Our target is a DUF3846 domain-containing protein from Gammaproteobacteria: MSVAIKFEIKGTPTTGYVLFKTYEEIGYNKLASFQQLVGGLIEPVAYIDGAVLLMNENALNDGLLAWRVPPELERIVPEHFRVNGHKVLCGPVILVADDGEDYHGFKTVELAENALK

Our starting binder is a nanobody: QVQLVESGGGVVQPGRSLRLSCAASGFTDNILAMGWYRQAPGKQRELVARIWIGEGGTNYADSVKGRFTISRDNSKNTMYLQMNSLKPEDTAVYYCAANVVLEGGPVYTYWGQGTQVTVSS

Predicted complex (target, then binder):
Amino acid sequence: MSVAIKFEIKGTPTTGYVLFKTYEEIGYNKLASFQQLVGGLIEPVAYIDGAVLLMNENALNDGLLAWRVPPELERIVPEHFRVNGHKVLCGPVILVADDGEDYHGFKTVELAENALK
Amino acid sequence: QVQLVESGGGVVQPGRSLRLSCAASGFTDNILAMGWYRQAPGKQRELVARIWIGEGGTNYADSVKGRFTISRDNSKNTMYLQMNSLKPEDTAVYYCAANVVLEGGPVYTYWGQGTQVTVSS
Repeated sequence: MSVAIKFEIKGTPTTGYVLFKTYEEIGYNKLASFQQLVGGLIEPVAYIDGAVLLMNENALNDGLLAWRVPPELERIVPEHFRVNGHKVLCGPVILVADDGEDYHGFKTVELAENALK
Repeated sequence: QVQLVESGGGVVQPGRSLRLSCAASGFTDNILAMGWYRQAPGKQRELVARIWIGEGGTNYADSVKGRFTISRDNSKNTMYLQMNSLKPEDTAVYYCAANVVLEGGPVYTYWGQGTQVTVSS
């Protein structure tokens, strides 16, 4: 099993917005999987012990939806993402493993969740 | 609505310096980041430097690290790009951009009109 945790805001002004957390399979072509999940070229936005948070590098300029980070990401997301008192990310974001040489999916959902602790 | 006005471009010899300025006006309290982008003829627009409004966050293109410095003044309405040790490959139109979080979610990018920087001997 090779998995990433994905956070993605969905909705409209009429329906309201909901932040979804899902576990996504990372295929043999890891870079293609990462890029498909974030919707574009990847940009690291946070490094933590054994993991990296990846965002679409063009999310800000492509007009993607901004979202307030949930409590589980608050400690991980850098302070420079704070605007008007709240940390904010934009578009789909994934958490993947980082062993210092390569980004890859976590072997299990449990390992992925342990990286957020 | 945010309005951006660039200044400071020009023609300089290699090794010289320029300082670009970007004055922002309008509703500026939801700016997430500001940045400088450049576009050379026949190439795509690329990020040169970004400054996050939160605190302490900057990003630089690898080709300009150590030579260019992005900053903001204390008023937070003007952003600067100090460009030292300019090279011919820095020749481009430089655009100021502001990424604004709108109520209801989307991030909008406001662009200036651009200022030409030409580095030639």

The site centers on the target's helical Leu60 and Asn61, flanked by a strand from Leu65 to Arg68 and a helix bearing His80 and Phe81. Numbering is sequential along each chain. All structures and binding effects here are computed, not measured.

We begin with leucine in place of Trp52, asparagine in place of Gly54 and leucine in place of Val107. Predicted binding is reduced. Originally, Trp52 in CDR2 lies against the target's Leu60, His80 and Phe81, and Val107 in CDR3 against target Leu60 and Cys90. The mutant cannot be placed reliably, so the cause stays open.

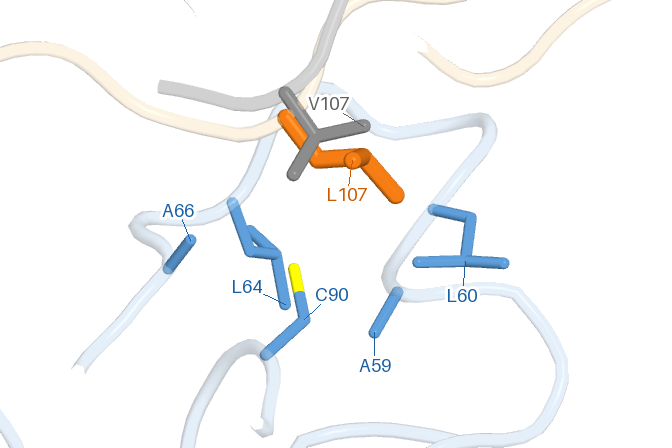
Leucine (orange) in place of Val107 (gray), overlaid on the earlier pose, with target Leu60, Leu64 and Cys90 in blue. Only one of the repeated predictions is pictured each time, with dashes for its possible hydrogen bonds; the text follows the consensus of the predictions, so the two can differ.

Now take valine in place of Ile53, glycine in place of Glu55 and proline in place of Gly57, all in CDR2. Predicted affinity rises sharply. Pro57 rests against the target's His80, which glycine only grazed, and binder Glu103 meets target Arg68, although contacts with target Ala66 and Tyr17 are lost. Proline may add surface and stiffen the loop, but its share is not isolated. This becomes the running best.

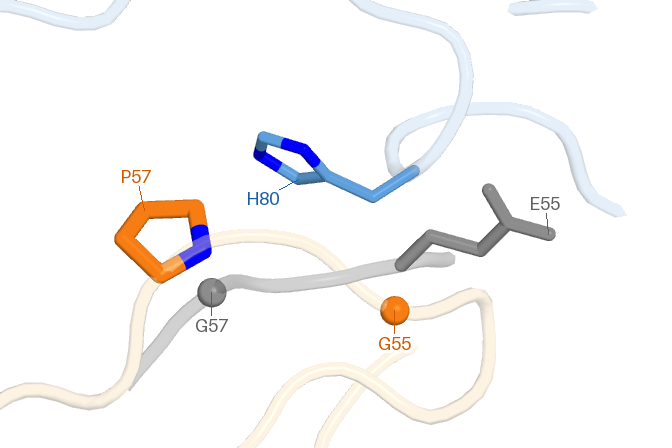
Proline in place of Gly57 and glycine in place of Glu55 beside target His80, with the old binder overlaid on the new pose.

Tryptophan in place of Asn99 is predicted to be strongly deleterious. This CDR3 asparagine touches the target's Leu60 and hydrogen-bonds to its Asn61. No dependable pose emerges, perhaps because the indole is too bulky.

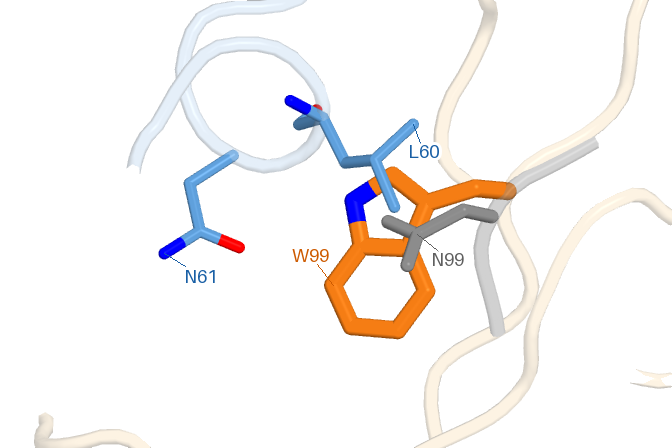
Tryptophan in place of Asn99, near target Leu60 and Asn61.

With leucine in place of Pro106, predicted affinity falls. Either residue contacts the target's Leu65, but binder Val101 and Glu103 leave target Val88 and Arg68, despite new packing on target Ala66. Proline may be shaping CDR3 for its neighbors.

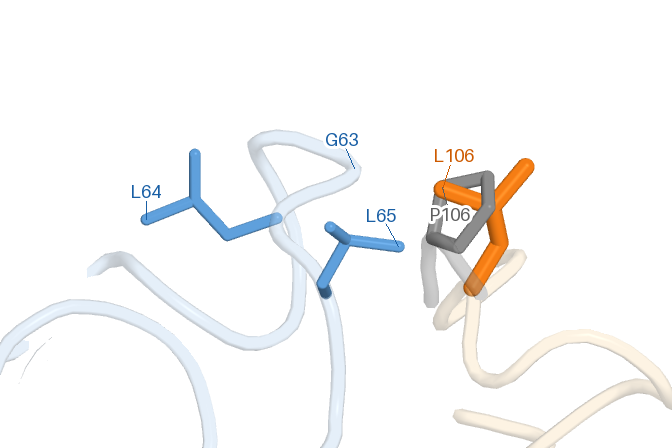
Leucine in place of Pro106, near target Leu64 and Leu65.

Leucine in place of Val101, tyrosine in place of Glu103 and glutamine in place of Pro106 together reduce predicted binding. Leu101 only brushes target Val88, Tyr103 finds no steady partner, and binder Val107 loses its backbone hydrogen bond to target Leu64, suggesting a loosened loop.

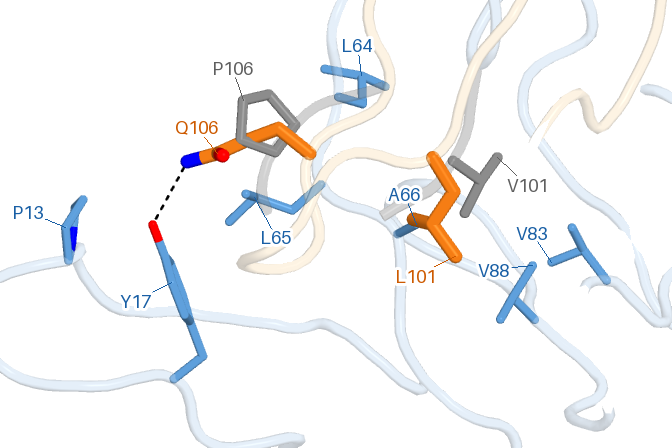
Leucine in place of Val101 and glutamine in place of Pro106, near target Leu65, Ala66 and Val88.

Next come aspartate in place of Leu32, glutamate in place of Leu102 and tryptophan in place of Val107. They are predicted to destabilize the complex severely. Leu32, in CDR1, normally covers target Leu60 and Phe81. Charge there, or bulk at binder position 107, probably suits this greasy surface poorly, though we have no reliable pose to check.

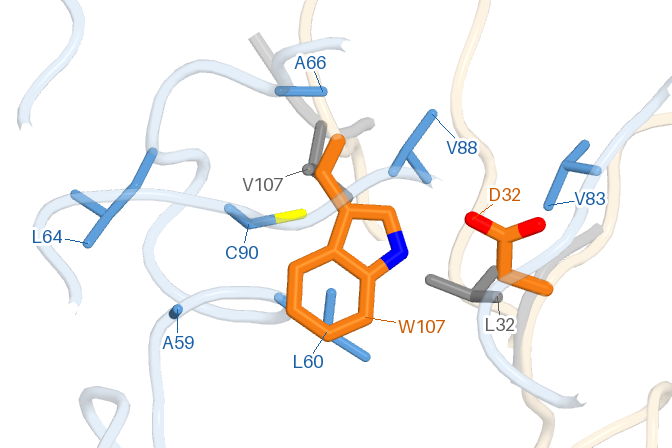
Tryptophan in place of Val107 and aspartate in place of Leu32, overlaid on the earlier pose near target Leu60, Val83 and Cys90.

With leucine in place of Trp52, aspartate in place of Glu103 and glutamate in place of Pro106, predicted affinity falls steeply. The original residues reach across the site, to the target's Phe81, Arg68 and Leu65 respectively. The mutant's placement is uncertain, and we cannot apportion the loss.

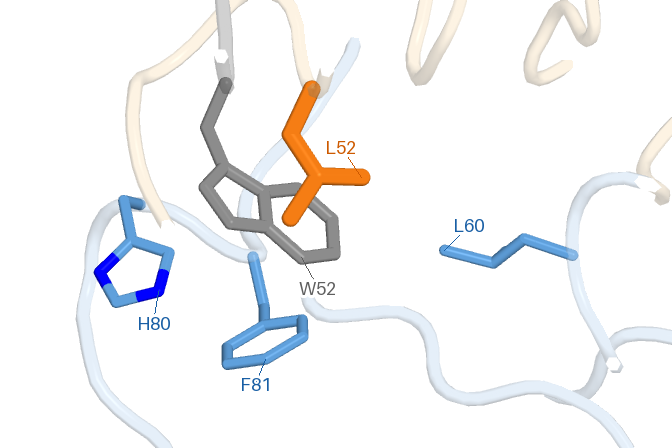
Leucine in place of Trp52, near target Leu60, His80 and Phe81.

Arginine in place of Pro106 is predicted to be deleterious. It still meets target Leu65 and adds a hydrogen bond to the backbone of target Gly63. Yet, as with leucine, CDR3 lets go of the target's Val88 and Arg68, so a local gain seems outweighed elsewhere.

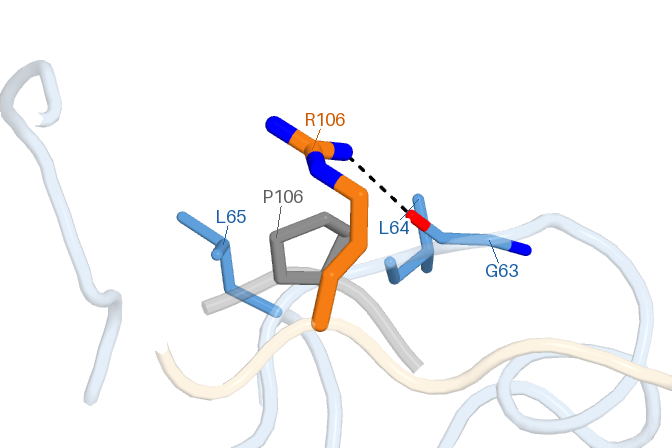
Arginine in place of Pro106, near target Gly63 and Leu65.

Consider glutamine in place of Gly55, valine in place of Asn99 and tyrosine in place of Glu103. Predicted binding is greatly reduced. There is no trustworthy pose, but valine's side chain cannot reproduce the hydrogen bond to target Asn61, and the acidic partner of target Arg68 is gone.

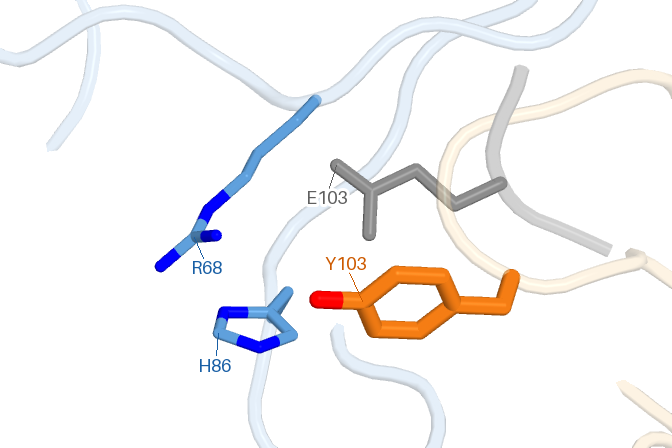
Tyrosine in place of Glu103, overlaid on the earlier pose near target Arg68 and His86.

Threonine in place of Asn99, on its own, makes predicted affinity fall sharply. Again the binder finds no convincing position. Polarity alone seems insufficient: a shorter, branched side chain may fail to reach target Asn61 as asparagine does.

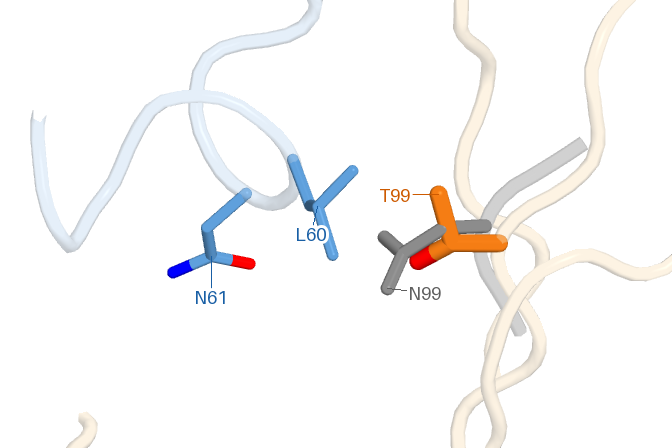
Threonine in place of Asn99, near target Leu60 and Asn61.

With tyrosine in place of Trp52, alanine in place of Gly54 and glutamine in place of Tyr108, predicted binding is improved. Tyr52 gives up target Leu60 but keeps a ring against target His80 and Phe81, and Ala54 now presses on that histidine. Binder position 108 has no steady contact either way, and binder Asn30 loses its hydrogen bond to target Asn84. A snugger fit around the histidine may explain the gain, and all three mutations join the running best.

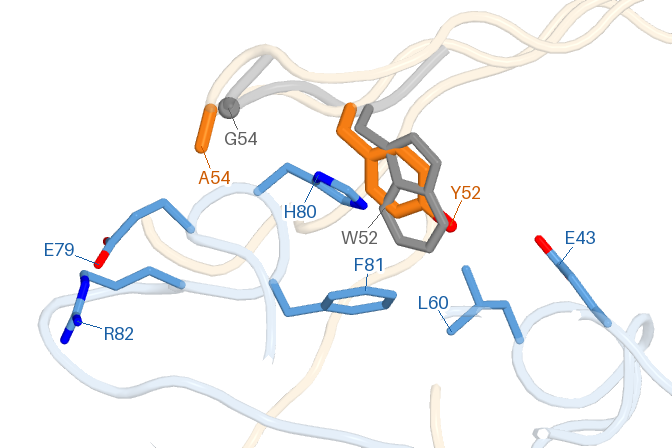
Tyrosine in place of Trp52 and alanine in place of Gly54, near target Leu60, His80 and Phe81.

Valine in place of Ala33, in CDR1, is predicted to stabilize the complex. Alanine hardly reaches the target's Leu60, whereas valine nestles against it, plausibly filling a hydrophobic gap. Binder Asn30 also gains target Val83, while framework Tyr37 loses its packing against target Asn61. We carry this mutation forward.

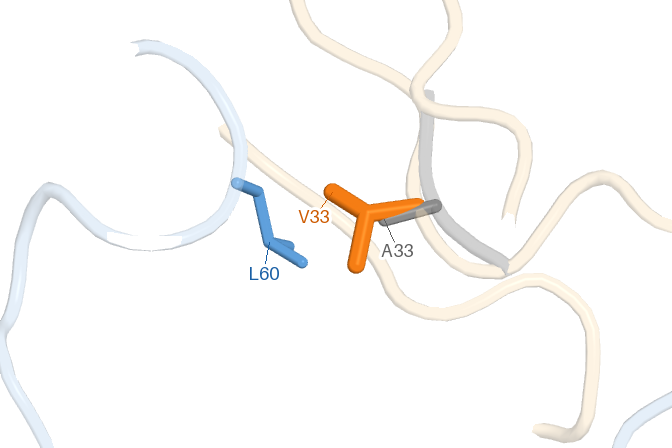
Valine in place of Ala33, near target Leu60.

On this background, arginine in place of Pro106 is predicted to be strongly deleterious. It now merely skims the target's Gly63 and Leu65, without the earlier hydrogen bond, and contacts with target Val83, Val88 and Arg68 are lost.

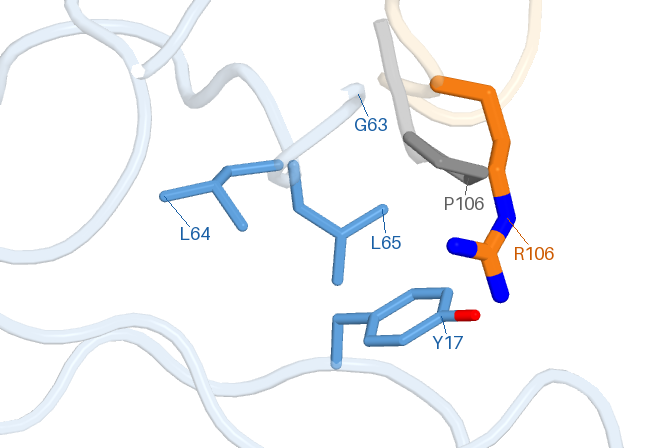
Arginine in place of Pro106, near target Tyr17, Gly63 and Leu65.

Methionine in place of both Asn99 and Leu102, with valine in place of Gly105, reduces predicted binding. Met99 lies against target Leu60 and Asn61 but lacks the hydrogen bond. The other two positions keep their contacts, making that missing bond a reasonable suspect.

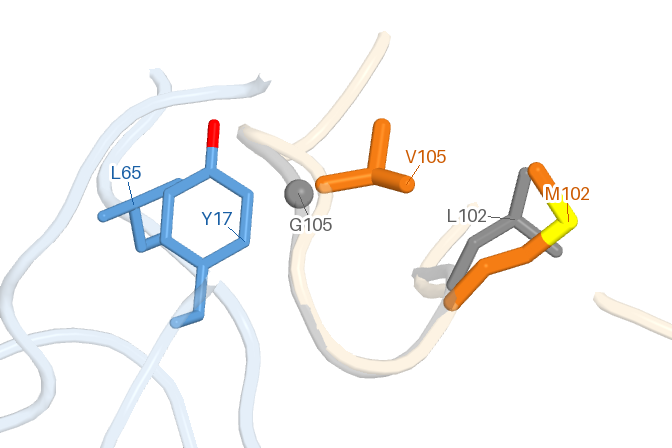
Valine in place of Gly105 and methionine in place of Leu102, near target Tyr17 and Leu65.

Another mutant has asparagine in place of both Val33 and Gly55, and isoleucine in place of Glu103. Predicted affinity falls a long way. Ile103 reaches target Arg68 and Val88, but polar Asn33 scarcely meets target Leu60, and losing that hydrophobic contact probably contributes.

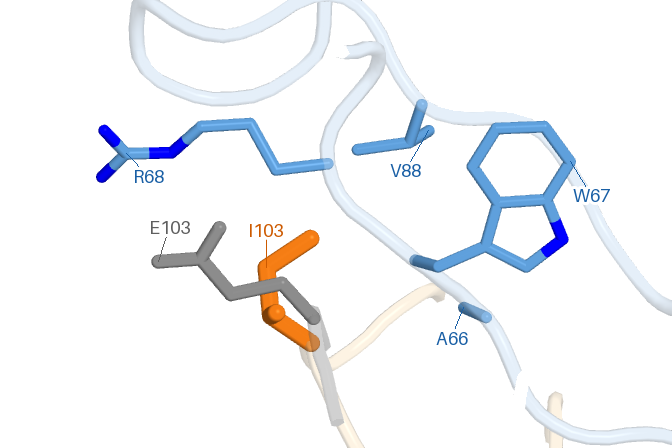
Isoleucine in place of Glu103, near target Arg68 and Val88.

Isoleucine in place of both Leu102 and Val107, with alanine in place of Gly105, is predicted to destabilize the complex greatly. All three positions retain their partners, and only binder Leu32 slips off target Leu60. The contacts do not readily explain so large an effect.

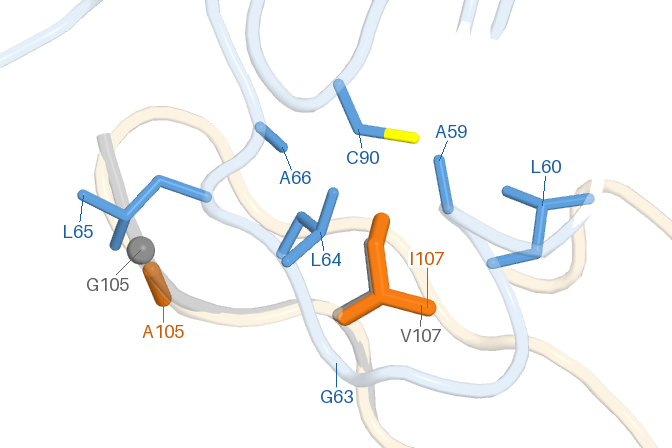
Isoleucine in place of Val107 and alanine in place of Gly105, near target Leu60, Ala66 and Cys90.

With histidine in place of Tyr52, serine in place of Asn99 and valine in place of Gly105, predicted binding is much reduced. His52 keeps the ring contacts and adds a hydrogen bond to the backbone of target His80. Ser99, however, loses the bond to target Asn61, which may matter more.

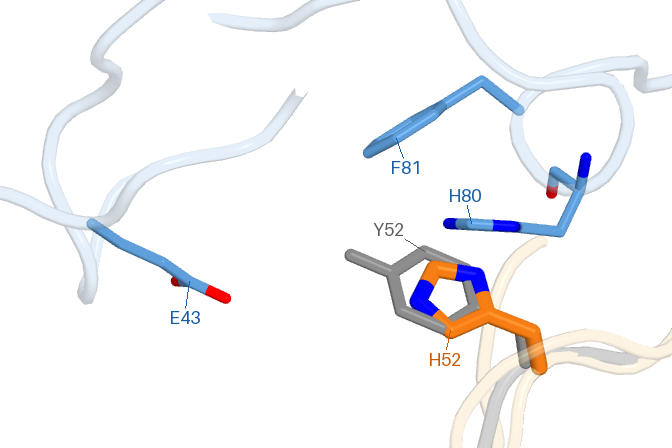
Histidine in place of Tyr52, near target His80 and Phe81.

Valine in place of Leu32, isoleucine in place of Tyr52 and threonine in place of Gly56 are predicted to be highly deleterious together. Leu32 and Tyr52 both lean on target Phe81, and smaller, branched replacements might leave it uncovered, but the pose is too uncertain to tell.

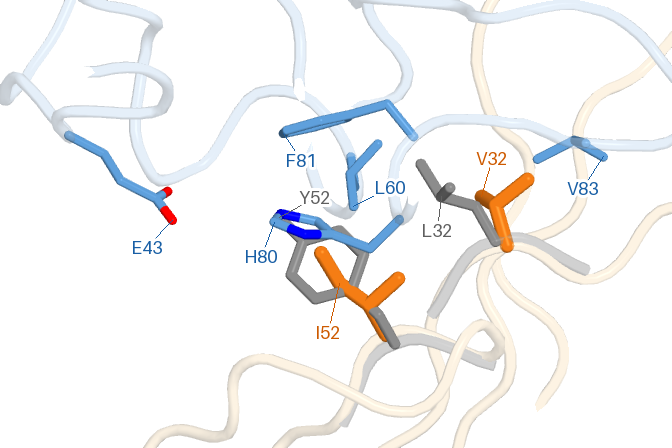
Valine in place of Leu32 and isoleucine in place of Tyr52, overlaid on the earlier pose near target Leu60, His80 and Phe81.

With isoleucine in place of Pro106, predicted affinity falls sharply. Contact with target Leu65 fades, and CDR3 again releases target Val88 and Arg68. New contacts, including a hydrogen bond from binder Thr109 to target Asn61, apparently cannot make up for proline's shape.

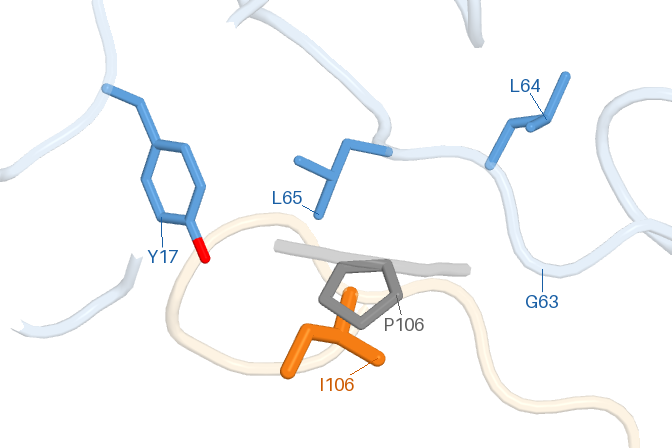
Isoleucine in place of Pro106, near target Tyr17 and Leu65.

The best design overall therefore carries Val33, Tyr52, Val53, Ala54, Gly55, Pro57 and Gln108. Its interface is confidently modelled, and its predicted binding is greatly improved over the start.

Here is its sequence: QVQLVESGGGVVQPGRSLRLSCAASGFTDNILVMGWYRQAPGKQRELVARIYVAGGPTNYADSVKGRFTISRDNSKNTMYLQMNSLKPEDTAVYYCAANVVLEGGPVQTYWGQGTQVTVSS

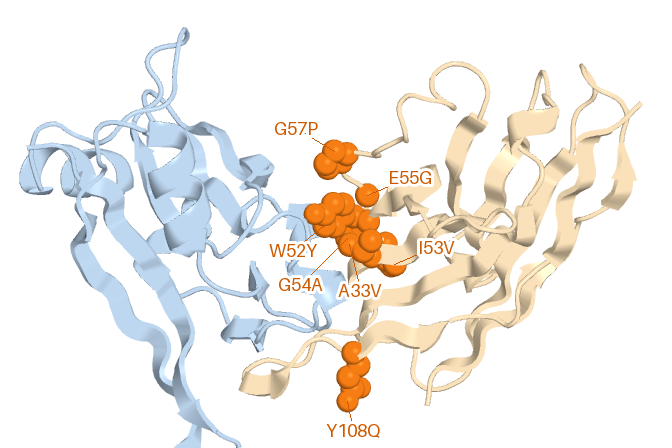
The final complex, with the target pale blue, the binder pale orange and side chains that differ from the start as orange spheres.

So what does this target want? The predictions favor hydrophobic cover for its Leu60, from binder Leu32, Val33 and Val107, and hydrogen bonds to its Asn61, from binder Asn99 and Tyr37. In CDR2, they favor aromatic Tyr52 against target His80 and Phe81, with compact Ala54 and Pro57 around the histidine, while binder Arg50 keeps a salt bridge to target Glu43. In CDR3, the backbone pairs with target Leu64 and Ala66, as Val101, Glu103 and Pro106 meet target Val88, Arg68 and Leu65.

The predictions argue most directly against replacing the binder's Asn99 or Pro106. Less certainly, since those mutations came in groups, they disfavor polar or bulky residues in the cover over target Leu60 and an aliphatic residue at binder position 52.